# Antibody Fv variants against a DUF3892 domain-containing protein from Enterobacterales

Target: MVDFYISAIKMDSTNQHIEFVKVHENLGDKLGPGTVNSRAFVGELIRKGKAEFKTITYNKEKKSWFVGAKVEVMTDDYITTDPNKTTHDNLGNLPTFI

Starting Fv, numbered sequentially along each chain: VH: QVQLVQSGAEVKKPGSSVKVSCKASGGSISNFTISWVRQAPGQGLEWMGWISLIHAFINYAQKFQGRVIITADESSNTAYMELNSLKSEDTAVYYCAKGATERDYNDGFYYYGGLDIWGQGTMVTVSS VL: DIVLTQTPLSLPVSLGDQASISCRSSQSRVPSKKDTYLHWYLQKPGQSPKLLIYKVSNRFSGVPDRFSGSGSGTDFTLKISRVEAEDLGVYFCSQEFFLEIGTFGAGTKLELK

Backbone model:
Amino acid sequence: MVDFYISAIKMDSTNQHIEFVKVHENLGDKLGPGTVNSRAFVGELIRKGKAEFKTITYNKEKKSWFVGAKVEVMTDDYITTDPNKTTHDNLGNLPTFI
Amino acid sequence: QVQLVQSGAEVKKPGSSVKVSCKASGGSISNFTISWVRQAPGQGLEWMGWISLIHAFINYAQKFQGRVIITADESSNTAYMELNSLKSEDTAVYYCAKGATERDYNDGFYYYGGLDIWGQGTMVTVSS
Amino acid sequence: DIVLTQTPLSLPVSLGDQASISCRSSQSRVPSKKDTYLHWYLQKPGQSPKLLIYKVSNRFSGVPDRFSGSGSGTDFTLKISRVEAEDLGVYFCSQEFFLEIGTFGAGTKLELK
């Protein structure tokens, strides 16, 4: 069961790693408001088996949100939606936030 | 009284695509979630994906991700399901079905009261 | 992914018998403060499925009161108090979760002995 959805990312100062993510709680019948959370903390929750995350992505051409893939954890709590877990910090085409 | 009428049966070759339509009457698809469910001959029901126009959300079953496209056209009150790269195992009856929705739950709440209205089904046969 | 296990897969009956069909969900976690979105459908030969029971125990409009649903957690049951000829067909349980793809059980064929 999905506990949270990620809608956006914020990269670190080197623009190489995700530092923060925008997270929405699954309230059972709606999404919670977006909150800013550390990527490392999200990775820790996944690694400890405490929460399941998926992405959600807005497509402007279709004027619709799409439910994305399950977020997996890699070494050192980096996160990815790559099913082979070979690409760090890959949550697809999520927009950045400030 | 809401009704869903689907497009007619199709015979397709492997590697081709099919696009099935689902026209609603007696209510606006802007107020529905439309699900697509298929049934291979002699087999059970398999949920392919859904579109919710109320919430502007779409989801696809992982098995069909990359091959299925679900859309809706509010002006014609019609939903569509396109399945690409057809294989013989895609031979099935394809149903559209409406999620039960109460107007009092439109304010950002999702209501999951089952699939209350079903289309008549569209037989898609994939053969070489 | 969530799996619904229906038992039995085939249920031979005589008219007037009580029938009971089980559905077990592999999902042990339930969203806090929310209903269980487990539903029952009947598909008669050559027809589309029809909703019978929604959210465990609620009869859909026009469904006779000889049909009842019950259960909680992972274990759910559909009962028919007195089987009539019009009740024959394949029964499916289904479960939905917020923003996810719903799933169906494999079906239980209710048929005459």

None of these binders has been made or assayed, and all structures and binding effects are computed predictions.

## Heavy-chain N59I and light-chain P31R

Heavy-chain N59 in CDR-H2 rests on target V67, and light-chain P31 in CDR-L1 on target M1. Together, N59I and P31R yield a much looser predicted binder than the starting design. No reliable pose emerges, so the cause is unclear.

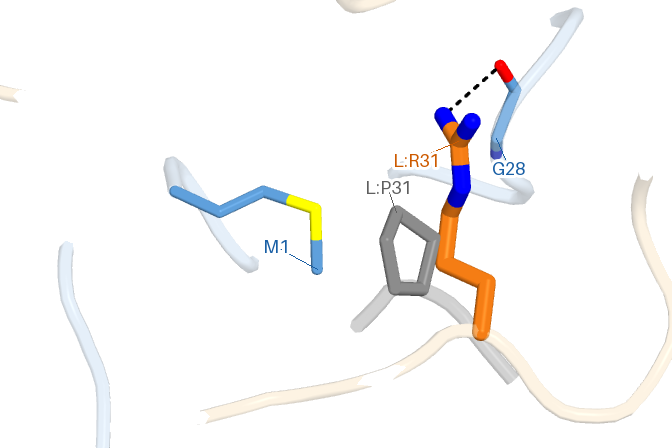
Light-chain P31R with target M1 and G28, showing the old side chain in gray, the new in orange and the target in blue. Here and below, any dashes link polar atoms that lie close in one sampled model; only those that persist from model to model count as bonds in the text.

## Heavy-chain I58L and G108D

Heavy-chain I58 packs against target S64 and F66 and forms backbone hydrogen bonds with strand residues W65 and V67. Heavy-chain G108 in CDR-H3 grazes target D29 and K30. Under I58L and G108D, predicted affinity goes down. L58 keeps the backbone bonds but loses target S64, D108 finds no stable partner, and heavy-chain F57 leaves target V67. Thinner packing along the strand may be responsible.

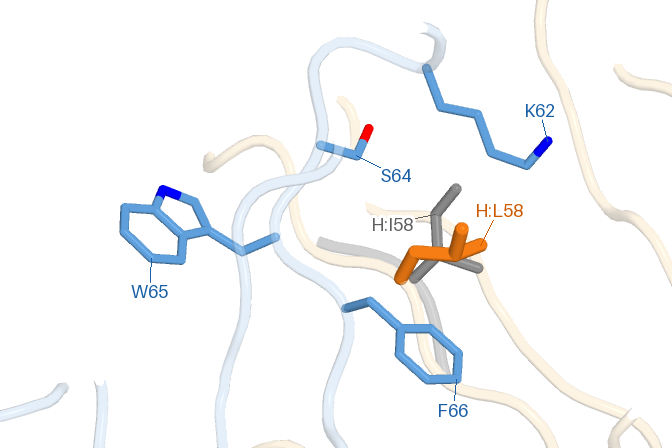
Heavy-chain I58L with target K62, S64, W65 and F66.

## Heavy-chain G108N and F109D

Heavy-chain G108 skims target D29 and K30, while F109 packs against both. With G108N and F109D, modelled binding comes out stronger than for the starting design, and both swaps are carried forward. The contacts do not explain this: N108 remains marginal, D109 sits near the like charge of target D29, and heavy-chain I58 loses its backbone bond to target V67.

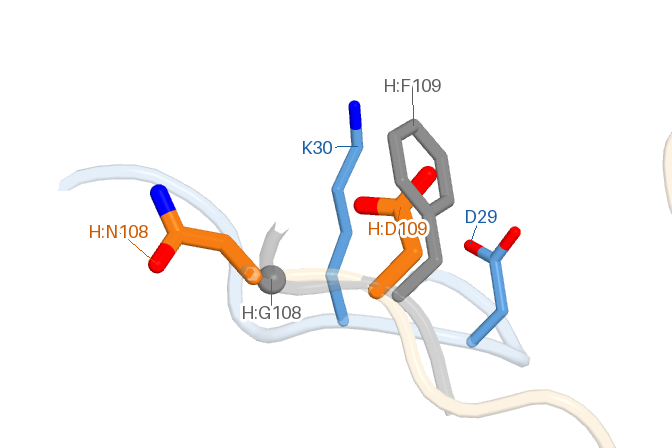
Heavy-chain F109D and G108N with target D29 and K30.

## Heavy-chain F57L and D109K

Heavy-chain F57 now lies against target I56, W65, F66 and V67, and heavy-chain D109 is near target D29. Compared with the best design so far, F57L with D109K is predicted to reduce affinity sharply. L57 reaches only target W65. K109 packs on target D29 and heavy-chain I58 regains its bond to V67, but these gains apparently cannot replace the ring's broad hydrophobic contact.

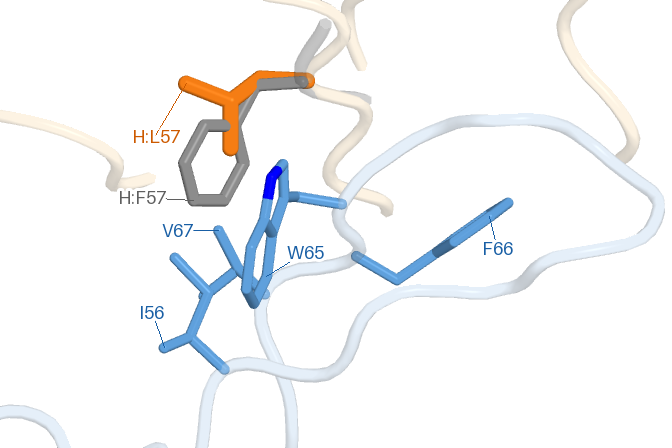
Heavy-chain F57L with target I56, W65, F66 and V67.

## Heavy-chain F57L and light-chain P31N

Heavy-chain F57 covers target I56 and W65 to V67, and light-chain P31 touches target M1. The prediction for F57L with P31N is much poorer binding. L57 again keeps only target W65, and the pose shifts. Light-chain N31 meets target G28 and D29, and light-chain S32 bonds to target L27 and D29. Meanwhile light-chain R29 loses its salt bridge to target D3, and light-chain F98 leaves target Y5. The new contacts seem a poor trade.

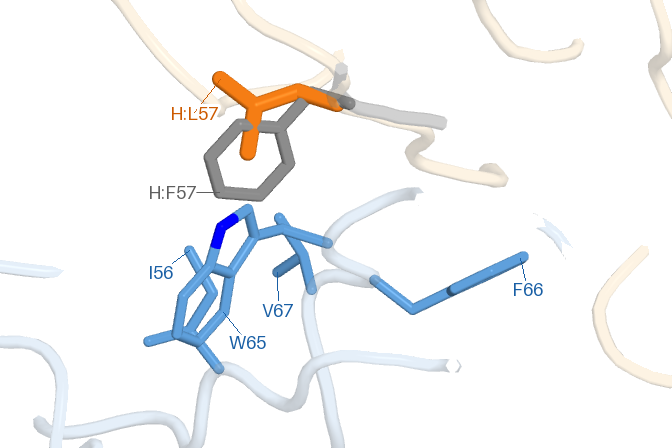
Heavy-chain F57L beside target I56, W65, F66 and V67.

## Heavy-chain I58L and light-chain K34R

Heavy-chain I58 contacts target S64, W65 and F66, whereas light-chain K34 has no lasting target contact. The variant with I58L and K34R falls far short of the best design so far in predicted binding. Without a dependable pose, the effect of these conservative swaps goes unexplained.

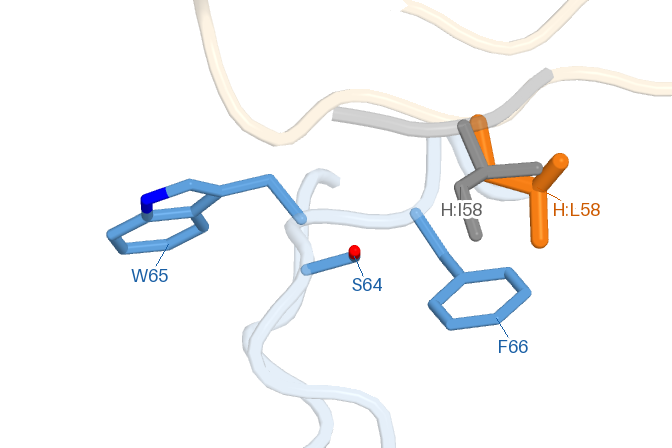
Heavy-chain I58L with target S64, W65 and F66.

## Heavy-chain A56P and light-chain F98H

Heavy-chain A56 shares a backbone hydrogen bond with target W65. Light-chain F98 in CDR-L3 contacts target Y5, N26 and the loop from G28 to L31. A56P and F98H yield a far looser predicted binder, with no trustworthy pose. Proline lacks a backbone NH and could disturb strand pairing, while histidine is smaller and more polar than phenylalanine. Either might matter.

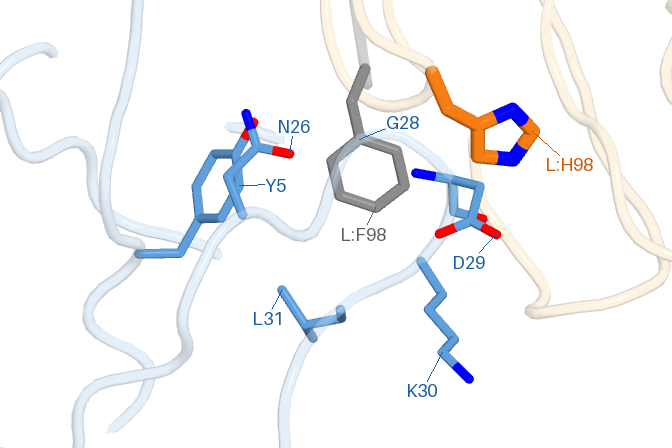
Light-chain F98H with target Y5, N26, G28, D29, K30 and L31.

## Heavy-chain I58V and N106Q

Heavy-chain I58 leans on target S64 and F66, and heavy-chain N106 has no regular partner on the target. Under I58V and N106Q, computed affinity falls. V58 pairs with the target backbone at W65 and V67 and keeps F66, but misses S64. Q106 stays unengaged, and light-chain P31 gains target G28. The shorter side chain at 58 plausibly covers too little surface.

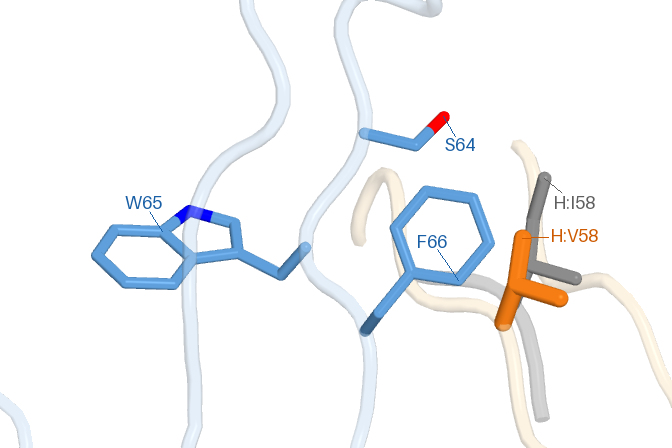
Heavy-chain I58V with target S64, W65 and F66.

## Heavy-chain I58Y and light-chain Y37H

Heavy-chain I58 packs against target S64 and F66, and light-chain Y37 hydrogen-bonds to the backbone of target G28. With I58Y and Y37H, predicted binding is stronger than for the best design so far, and both swaps are kept.

Y58 spreads over target N59, K62, S64, W65 and F66, hydrogen-bonds to target N59, and pairs with the backbone at both W65 and V67. H37 loses steady contact. Heavy-chain F57 trades target V67 for L31, light-chain F97 gains target M1, and heavy-chain D109 and Y110 disengage from target D29. The broad ring and polar tip of Y58 are the likeliest benefit, although that swap is not isolated.

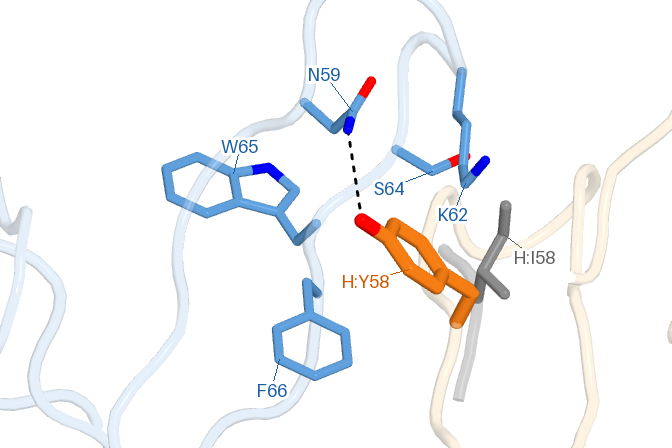
Heavy-chain I58Y with target N59, K62, S64, W65 and F66.

## Heavy-chain A56E and F57L

Heavy-chain A56 bonds to the backbone of target W65, and heavy-chain F57 now spans target L31, I56 and W65. A56E with F57L is predicted to reduce affinity greatly. E56 preserves the bond, but L57 retains only target W65, and light-chain E100 stops packing on target K54. The recurring loss at 57 suggests that leucine cannot fill this patch.

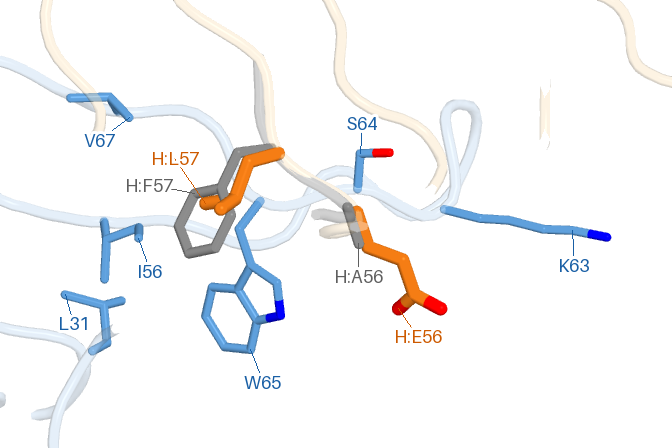
Heavy-chain F57L and A56E with target L31, I56, K63, S64, W65 and V67.

## Heavy-chain N59V and light-chain F98Y

Heavy-chain N59 touches target V67, and light-chain F98 lies along target G28 to L31. For N59V with F98Y, the modelled result is much poorer binding. No credible pose is available to show whether the branched valine or the added hydroxyl is at fault.

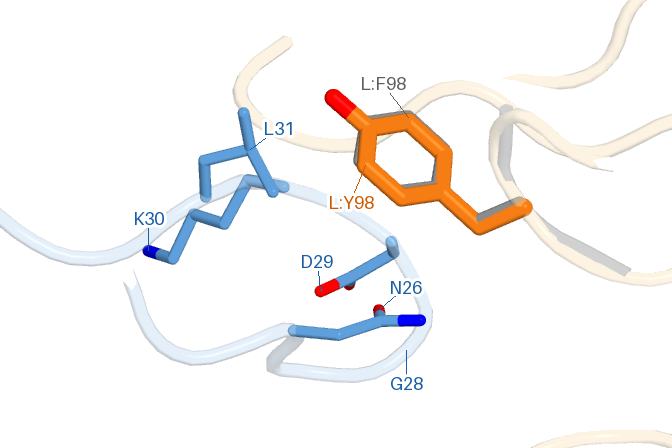
Light-chain F98Y with target N26, G28, D29, K30 and L31.

## Heavy-chain N59T and light-chain F98R

These swaps replace the same contacts: heavy-chain N59 on target V67, and light-chain F98 on the target loop. The variant with N59T and F98R is predicted to badly underperform the best design so far. T59 adds a hydrogen bond to the backbone of target V67, but R98 touches only target G28. Despite scattered new packing, light-chain P31 loses target M1, light-chain L99 loses target L31, and light-chain E100 loses its bond to target Y5. A flexible, charged side chain probably seats this loop poorly.

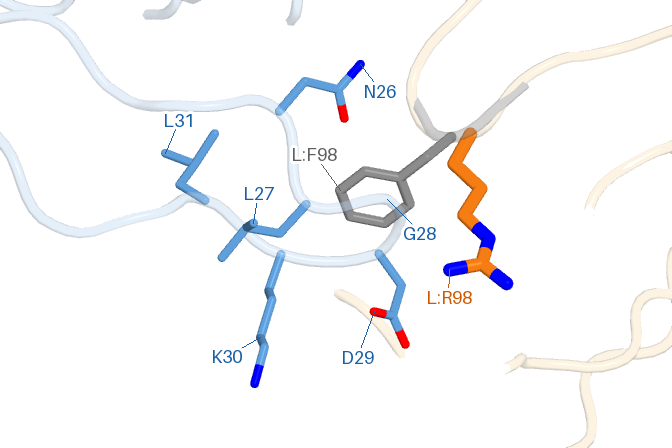
Light-chain F98R with target N26, L27, G28, D29, K30 and L31.

## Heavy-chain F57I and light-chain F98W

Heavy-chain F57 and light-chain F98 both touch target L31, with F57 also on target I56 and W65, and F98 on target G28 to K30. F57I and F98W yield a much looser binder in the model. I57 holds only target W65, and W98 keeps G28 to K30. Heavy-chain Y60 gains a hydrogen bond to target K62, but both swapped residues lose target L31, which likely costs hydrophobic burial.

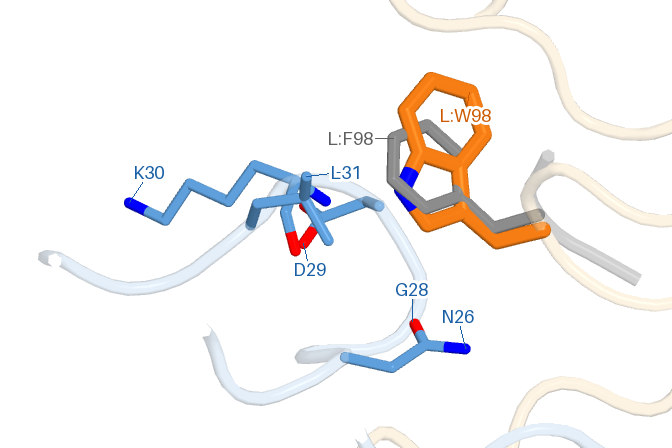
Light-chain F98W with target N26, G28, D29, K30 and L31.

## Heavy-chain Y58T and light-chain E100P

Heavy-chain Y58 makes its broad contact with the target strand. Light-chain E100 touches target V2, hydrogen-bonds to Y5 and forms a salt bridge with K54. Under Y58T and E100P, expected affinity drops steeply, and the pose is unresolved. Removing either the ring or the carboxylate could account for this.

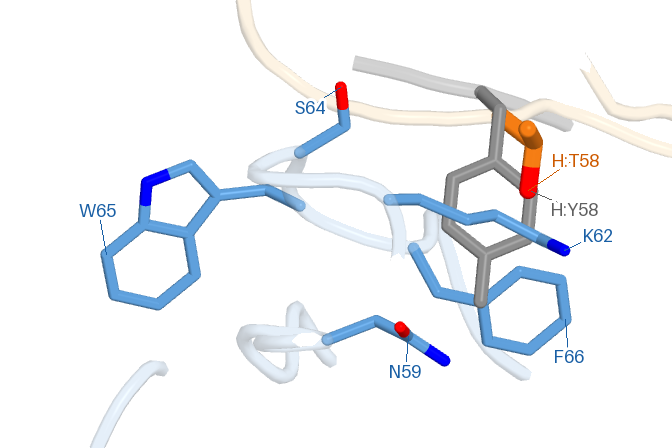
Heavy-chain Y58T, laid onto the earlier design's pose, with target N59, K62, S64, W65 and F66.

## Heavy-chain Y58I and N108G

Y58I and N108G restore two starting residues. Heavy-chain Y58 reaches target N59 and K62 as well as S64 to V67, while heavy-chain N108 makes no consistent contact. Predicted binding comes out far weaker than for the best design so far. I58 loses target N59, K62 and the V67 backbone bond, and heavy-chain F57 loses target L31. Since G108 is also out of contact, the missing tyrosine is the probable cause.

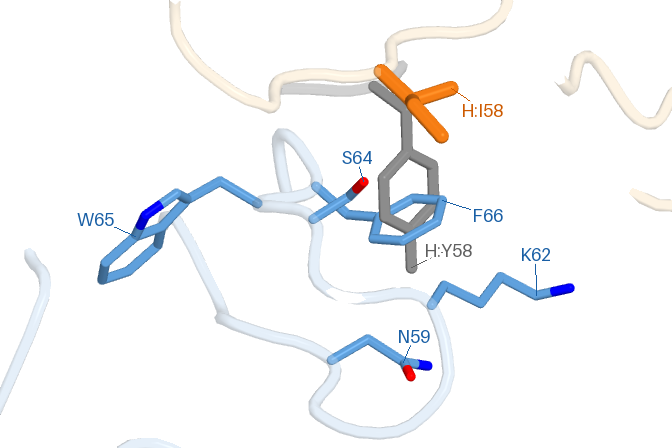
Heavy-chain Y58I with target N59, K62, S64, W65 and F66.

## Light-chain P31L and K33N

Light-chain P31 rests on target M1, and light-chain K33 forms a salt bridge with target D29. P31L with K33N is predicted to reduce affinity. L31 of the light chain only brushes target M1 and G28, and N33 disengages. Both the lost charge pair and the looser packing may contribute.

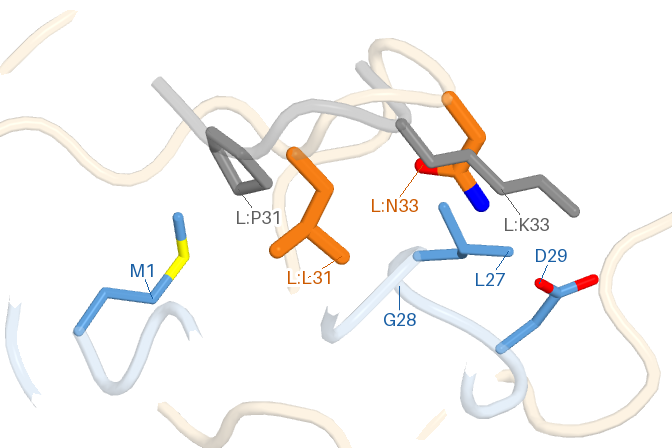
Light-chain K33N and P31L with target M1, L27, G28 and D29.

## Light-chain R29S and L99T

Light-chain R29 packs on target M1, bonds to its backbone and forms a salt bridge with target D3. Light-chain L99 packs against target Y5 and L31. The predicted outcome of R29S with L99T is much poorer binding. S29 makes no stable contact, T99 hydrogen-bonds to target Y5 instead of packing on it, and light-chain E100 stops packing on target K54. Serine presumably lacks the reach and charge to hold the target's N-terminus.

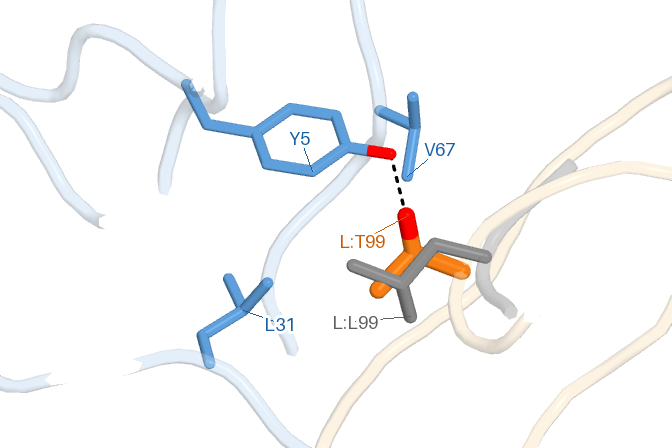
Light-chain L99T with target Y5, L31 and V67.

## Final design and the target's preferences

The best design overall carries heavy-chain I58Y, G108N and F109D and light-chain Y37H. It is predicted to bind far better than the start, with moderate confidence in the modelled interface.

Final sequence: VH: QVQLVQSGAEVKKPGSSVKVSCKASGGSISNFTISWVRQAPGQGLEWMGWISLIHAFYNYAQKFQGRVIITADESSNTAYMELNSLKSEDTAVYYCAKGATERDYNDNDYYYGGLDIWGQGTMVTVSS VL: DIVLTQTPLSLPVSLGDQASISCRSSQSRVPSKKDTHLHWYLQKPGQSPKLLIYKVSNRFSGVPDRFSGSGSGTDFTLKISRVEAEDLGVYFCSQEFFLEIGTFGAGTKLELK

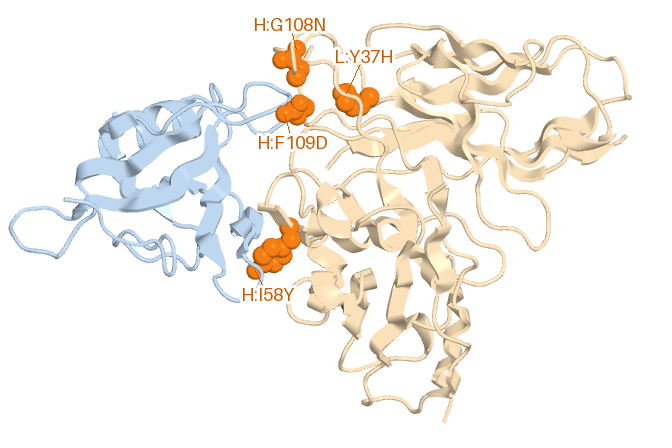
The final complex, with the target in pale blue, the binder in pale orange and side chains that differ from the start as orange spheres.

Because swaps came in pairs, preferences at single positions are inferred. The predictions favor backbone pairing of heavy-chain 56 and 58 with target W65 and V67. They favor phenylalanine at heavy-chain 57 over target L31, I56 and W65, and tyrosine at heavy-chain 58 reaching target N59 and K62. Heavy-chain N59 and Y60 complete this contact on target V67 and F66.

On the light chain, they favor hydrophobic F98 along target G28 to L31, L99 on target Y5 and L31, and P31 and F97 on target M1. Complementary charges surround these contacts: light-chain R29, K33 and E100 pair with target D3, D29 and K54, respectively.

The predictions argue against aliphatic residues at heavy-chain 57 or 58, β-branched residues at heavy-chain 59, replacing light-chain F98 even with another aromatic, and removing those salt bridges.